Reshaping a minibinder against a VbhA family antitoxin

A lone phenylalanine is the only aromatic residue at this site on a VbhA family antitoxin from Bacteroidales. Around it lie mostly aliphatic side chains, with asparagines and acidic residues toward the far end. Everything said here about structures and binding comes from computational prediction rather than measurement.

Target sequence: MTIIKTQPHIDLDEYIRQGEPSQKEKASIWQTAIGLQAVDGLHTSEYLRDTACKHIEGEIDIDEARELIRSYYQSKTLREPDDEEKQEADNVSANITKILSSQTLDFSTGDLLAELI

Starting binder, 68 residues: PSLMEELVRLYREVVERYRRGEMSPEVFEELMFLLITALAARSYPRIMKRALRRVRRILEEIERRAAQ

Predicted structure:
Amino acid sequence: MTIIKTQPHIDLDEYIRQGEPSQKEKASIWQTAIGLQAVDGLHTSEYLRDTACKHIEGEIDIDEARELIRSYYQSKTLREPDDEEKQEADNVSANITKILSSQTLDFSTGDLLAELI
Amino acid sequence: PSLMEELVRLYREVVERYRRGEMSPEVFEELMFLLITALAARSYPRIMKRALRRVRRILEEIERRAAQ
């Protein structure tokens, strides 16, 4: 585990502790999504964390966040070389966040599955 | 069958077993997060396959313990 972090002005833990209720909810979901990748030893990029912050702040919605992540990995000029291996974890994290944000988790139907189809 | 077909089958099995009282809420939550990960990774077959394999292993363990 890296003990040194390049911190943005506000990180996910800060939103969870001190954010508005909607910010707390969004940050908790993002932290869950990122944590699910970390269990598999997959690391997410700082670009993902910055994008998550924009979503938490209400600057973009989750579909805009997902598109920013996809576009980042297609860009020759924006993409940091060290982030190349993080593409899958970044995209899966954003997809998990969309699923968990849907409020339509219905264990008895296929509504969960339809969210991403 | 496709990975999506396997995901749907496993999802239904997990839900059904939970409703029958055959797993703890903690195990149900773990399985649901794995299925969510698999769904979220449908464009990334390696991640999707690994998540589904973990679901299968946990369900097999539940069944094995029930057979004892």

In the starting model, the binder's second helix ran from that phenylalanine, target Phe107, past Ile99 and Ile96 to Val92. Its first helix reached target Leu113, and its third faced target Asp40 and Glu88. Each design made changes to the running best binder and was compared with it.

F33L, in the second helix, was computed to be favorable and became the running best. Leucine kept the phenylalanine's contacts with target Thr32, Leu36 and Leu100, although binder Phe28 lost touch with target Phe107. A smaller hydrophobic side chain may fit more comfortably here, but the contacts alone did not explain the gain.

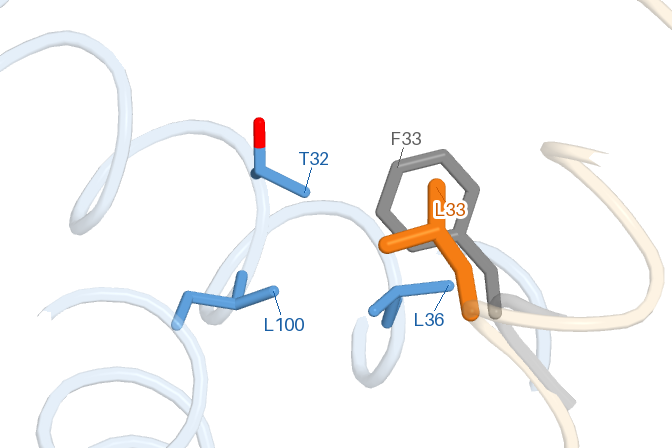
F33L beside target Thr32, Leu36 and Leu100, with the old side chain gray, the new one orange and target residues blue. Dashes in these pictures mark polar contacts in a single prediction; the description keeps to bonds found in a majority of the models.

I36Y was expected to hurt badly and was dropped. Binder Ile36, in the second helix, had nestled against target Ile96, Ile99 and Phe107, and with tyrosine the binder could not be placed reliably. The long, polar-tipped ring was probably too much for this hydrophobic recess.

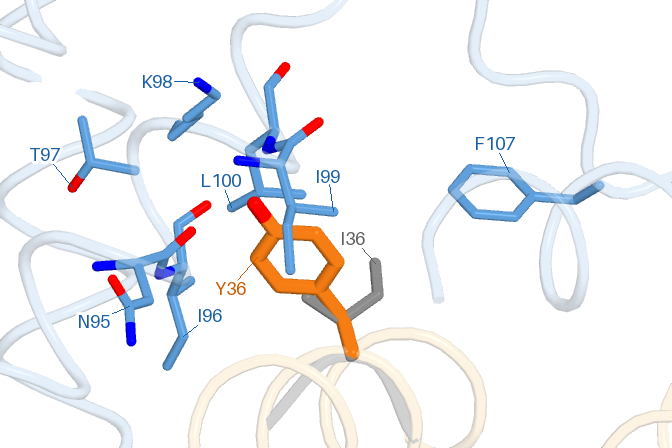
I36Y laid onto the earlier pose, near target Ile96, Ile99, Leu100 and Phe107.

L39N, one turn further along, was expected to reduce affinity and was not kept. Leucine had rested against target Ile99 and Leu116, whereas asparagine only grazed them. A short amide presumably covered too little of that nonpolar surface.

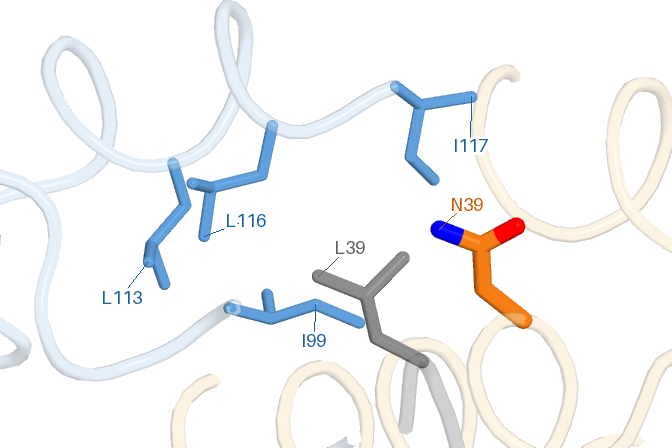
L39N with target Ile99, Leu113, Leu116 and Ile117.

V8I, in the first helix, was computed to be about neutral, so valine stayed. Either side chain just brushed target Leu113. Elsewhere, binder Phe28 regained target Phe107, while binder Tyr11 lost its hydrogen bond to that residue's backbone and binder Leu33 slipped off target Thr32.

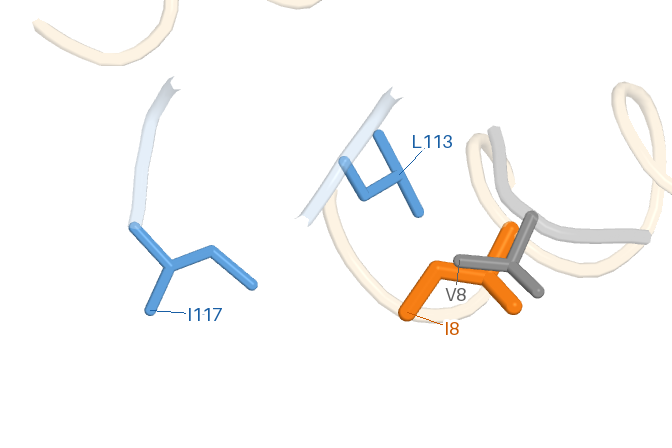
V8I next to target Leu113 and Ile117.

Together, L39Y+Y44H were computed to be strongly unfavorable and were discarded. Binder Leu39 had covered target Ile99 and Leu116. Binder Tyr44, in the loop after the second helix, had lain across target Glu88, Asn91 and Val92, hydrogen bonding to Asn91. No dependable complex emerged, and this design could not separate the two changes.

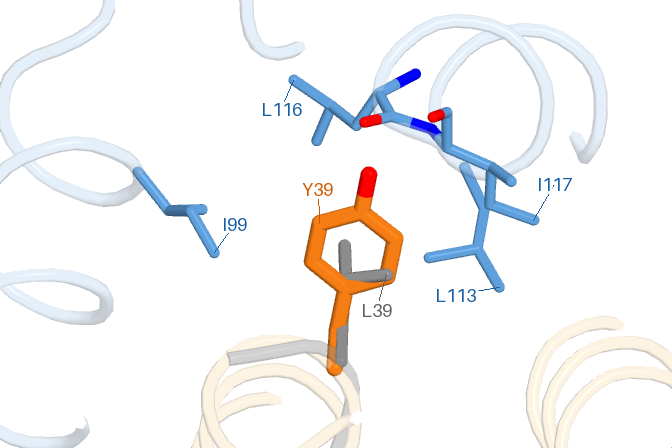
L39Y overlaid on the earlier pose, with target Ile99, Leu113 and Leu116.

With A41M, predicted affinity fell sharply, and alanine was retained. Its methyl group, at the end of the second helix, had sat against target Val92. Methionine left the binding arrangement uncertain, suggesting there was little room for a longer side chain.

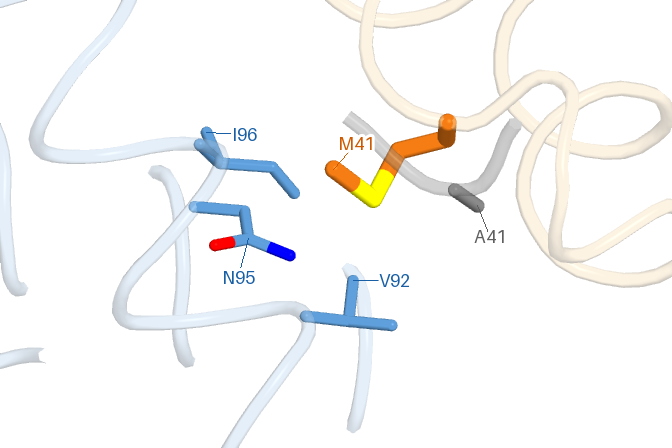
A41M near target Val92, Asn95 and Ile96.

The pair M23I+T37V was expected to hurt and was set aside. Binder position 23, in a loop, had no consistent contact with the target as either residue. In the second helix, Thr37 had touched target Ile96, but valine met target Leu36 instead, and binder Leu33 lost target Thr32 and Leu100. That shift may explain the result, though neither change was tested alone.

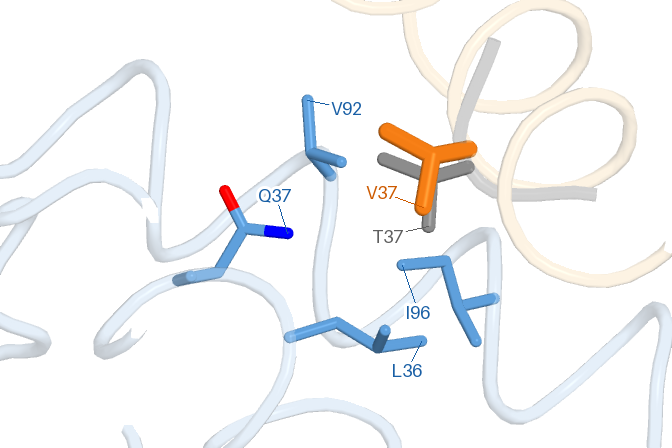
T37V among target Leu36, Gln37, Val92 and Ile96.

R19E+R50Y was expected to reduce affinity greatly, and both arginines stayed. Binder Arg19, in the first helix, had hydrogen bonded to the backbone of target Ser108. Binder Arg50, in the third, had lain against target Asp40 and bonded to its backbone. The variant had no trustworthy placement, perhaps because it removed positive charge facing an acidic target surface.

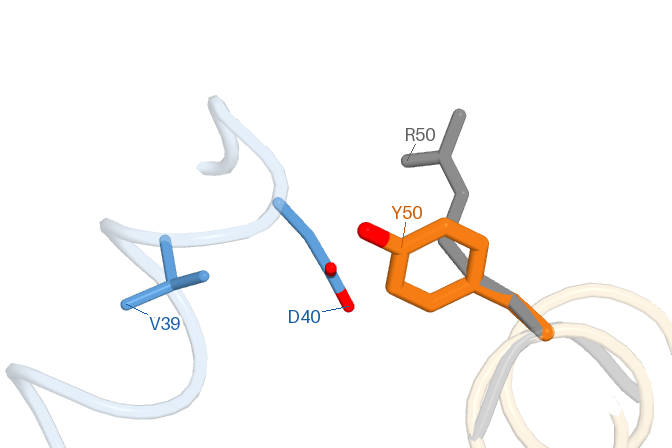
R50Y superimposed on the earlier pose, beside target Val39 and Asp40.

The combination I36V+L39Y was expected to enhance affinity, and both changes entered the running best. Binder Val36 kept target Ile96 and Ile99 but gave up the isoleucine's contact with Phe107, while binder Tyr39 took over the leucine's place against target Ile99 and Leu116. Neither change could be credited alone. Since tyrosine could be accommodated here, the earlier L39Y+Y44H result may have reflected the loss of Tyr44, or a need for the smaller valine next to the ring.

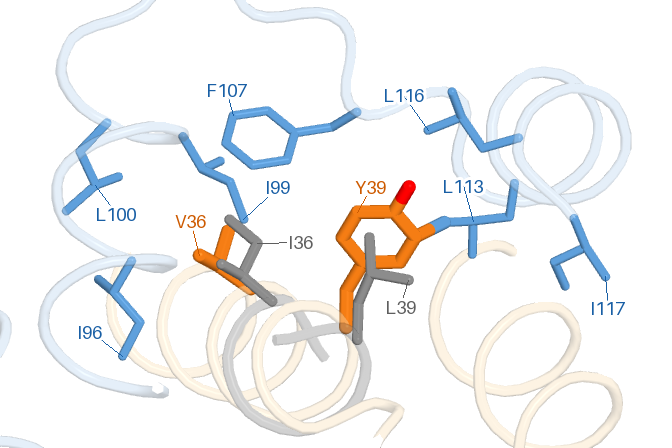
I36V+L39Y against target Ile96, Ile99, Phe107 and Leu116.

A40F was computed to be highly unfavorable and went no further. Binder Ala40, in the second helix, had pressed against target Asn95 and Ile96, with a hydrogen bond from its backbone to Asn95. Phenylalanine yielded no credible complex, probably because the ring prevented so close an approach.

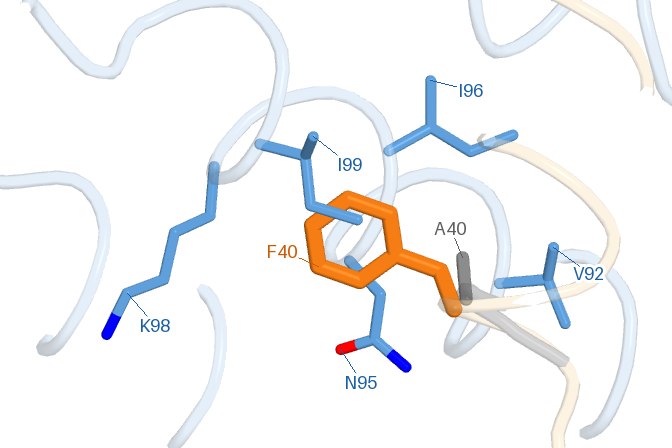
A40F placed on the earlier pose, near target Asn95, Ile96 and Ile99.

R46L, in the third helix, was expected to hurt severely and was rejected. The arginine had only skimmed target Glu88, yet with leucine the binder's position became unreliable. So light a contact did not explain the size of the effect, although a lost attraction between opposite charges may have contributed.

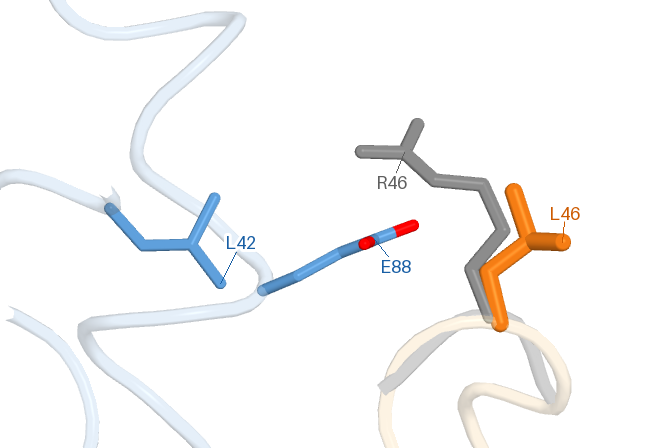
R46L mapped onto the earlier pose, with target Leu42 and Glu88.

For Y11F+R50L, the computed effect was very unfavorable, and neither change was kept. In the running best of that point, binder Tyr11 in the first helix had no persistent target contact, and binder Arg50 only grazed target Asp40 and Leu42. Those contacts did not account for the absence of a reliable complex. It was, however, another poor result for a pair that removed Arg50.

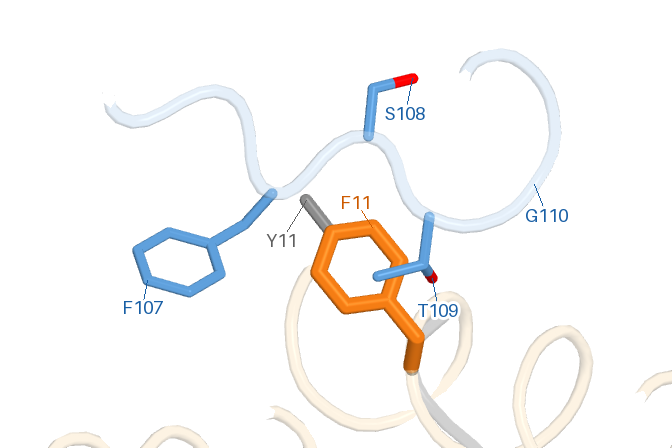
Y11F laid onto the earlier pose, near target Phe107, Thr109 and Gly110.

M4L+A40K was expected to weaken binding drastically and was dropped. Binder Met4, early in the first helix, had touched target Ile117, and binder Ala40 had held its close position at target Asn95 and Ile96. The variant could not be placed with confidence. Given A40F, crowding by lysine seemed the likelier cause, though M4L was not tested separately.

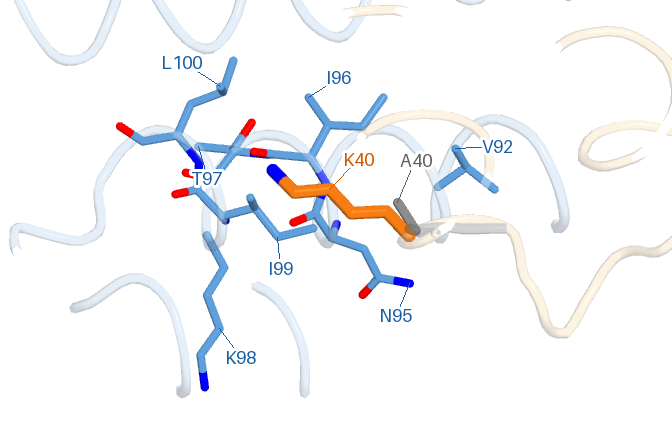
A40K overlaid on the earlier pose, among target Asn95, Ile96 and Ile99.

R46H was computed to be strongly unfavorable, leaving the running best as it was. Histidine formed a hydrogen bond to target Glu88, which arginine had only brushed, but neighboring binder Ile47 lost its contacts with target Glu88 and Val92. The new bond apparently did not make up for that loss. Like leucine, histidine also lacks arginine's reach and dependable positive charge.

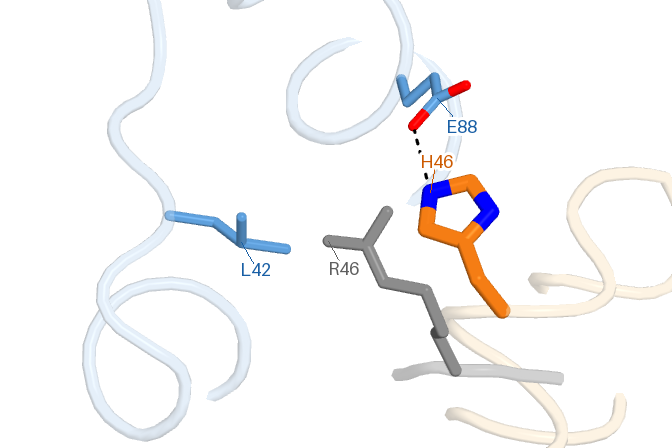
R46H beside target Leu42 and Glu88.

T37M+Y44T was expected to hurt a great deal and was not retained. Binder Thr37 had leaned on target Ile96, while binder Tyr44 had spanned target Glu88, Asn91 and Val92 and hydrogen bonded to Asn91. No reliable arrangement remained. Methionine may have crowded the interface, or threonine may have been too short to replace the ring.

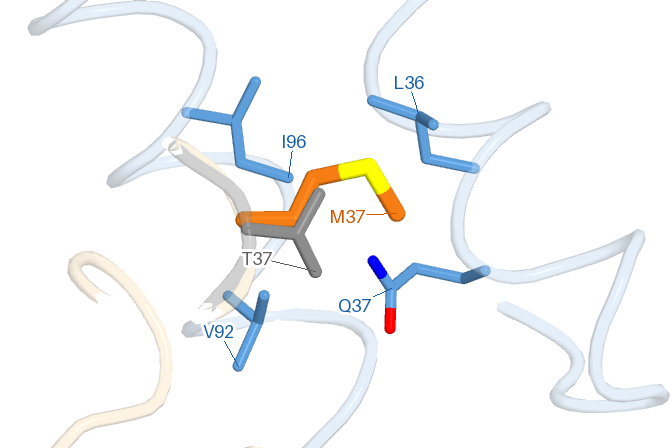
T37M set onto the earlier pose, with target Leu36, Val92 and Ile96.

E29R, early in the second helix, was expected to help and was carried forward. Glutamate had made no lasting contact with the target, whereas arginine lay against target Phe107. Its long chain and flat, positively charged tip suit an aromatic face, which plausibly explained the gain.

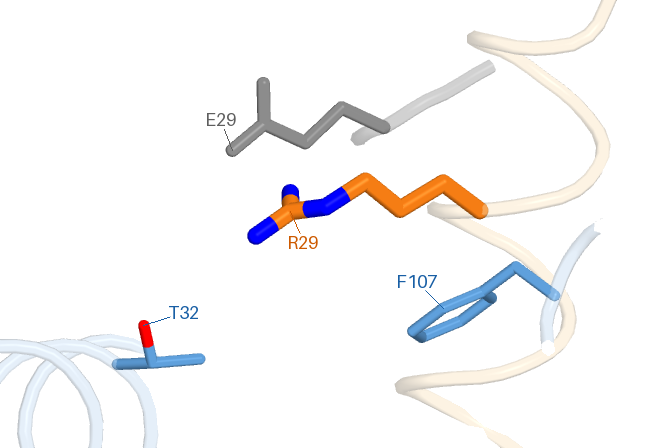
E29R near target Thr32 and Phe107.

R19E on its own was expected to leave affinity about the same and was not adopted. Binder Arg19 had by then formed a salt bridge with target Asp111 and a hydrogen bond to the backbone of target Thr109, while glutamate only grazed Thr109. Those bonds, perhaps exposed to solvent, seemed to add little. This pointed to R50Y as the likelier problem in R19E+R50Y, although the running best had changed in between.

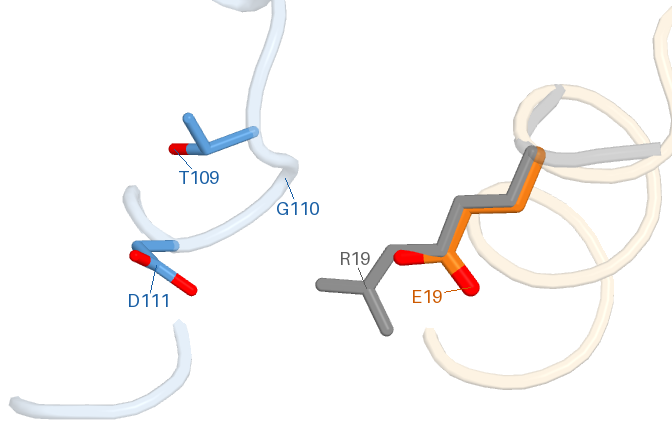
R19E with target Thr109, Gly110 and Asp111.

The best design overall carried E29R+F33L+I36V+L39Y. It was computed to be far more favorable than the starting binder, and its interface was predicted with confidence.

Final binder sequence: PSLMEELVRLYREVVERYRRGEMSPEVFRELMLLLVTAYAARSYPRIMKRALRRVRRILEEIERRAAQ

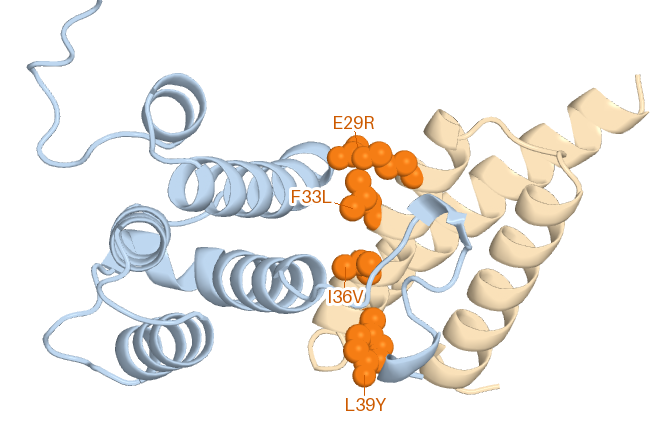
The final complex, with the target pale blue, the binder pale orange and the side chains that differ from the start as orange spheres.

For this target, the predictions favored a helix with modest hydrophobic side chains at its center: binder Leu33 against target Thr32, Leu36 and Leu100, and binder Val36 against target Ile96 and Ile99. Alongside Val36 they favored Tyr39, which covered target Ile99 and Leu116 and, in the final model, hydrogen bonded to the Leu116 backbone. Target Phe107 was best served by binder Arg29, together with Phe28 and Met32. Binder Ala40 and Ala41 appeared to need to stay small against target Asn95, Ile96 and Val92.

At the acidic end, the predictions favored binder Arg46 facing target Glu88, with Ile47 beside it, and binder Arg50 and Arg54 facing target Asp40. The case for keeping binder Arg50, Thr37 and Tyr44 rested on paired changes, and Arg54 was never varied. Binder positions 8 and 19 tolerated the single changes tried. The things to avoid, by these predictions, were bulk at binder positions 36, 40 and 41, a short polar side chain at 39, and replacing the arginine at 46.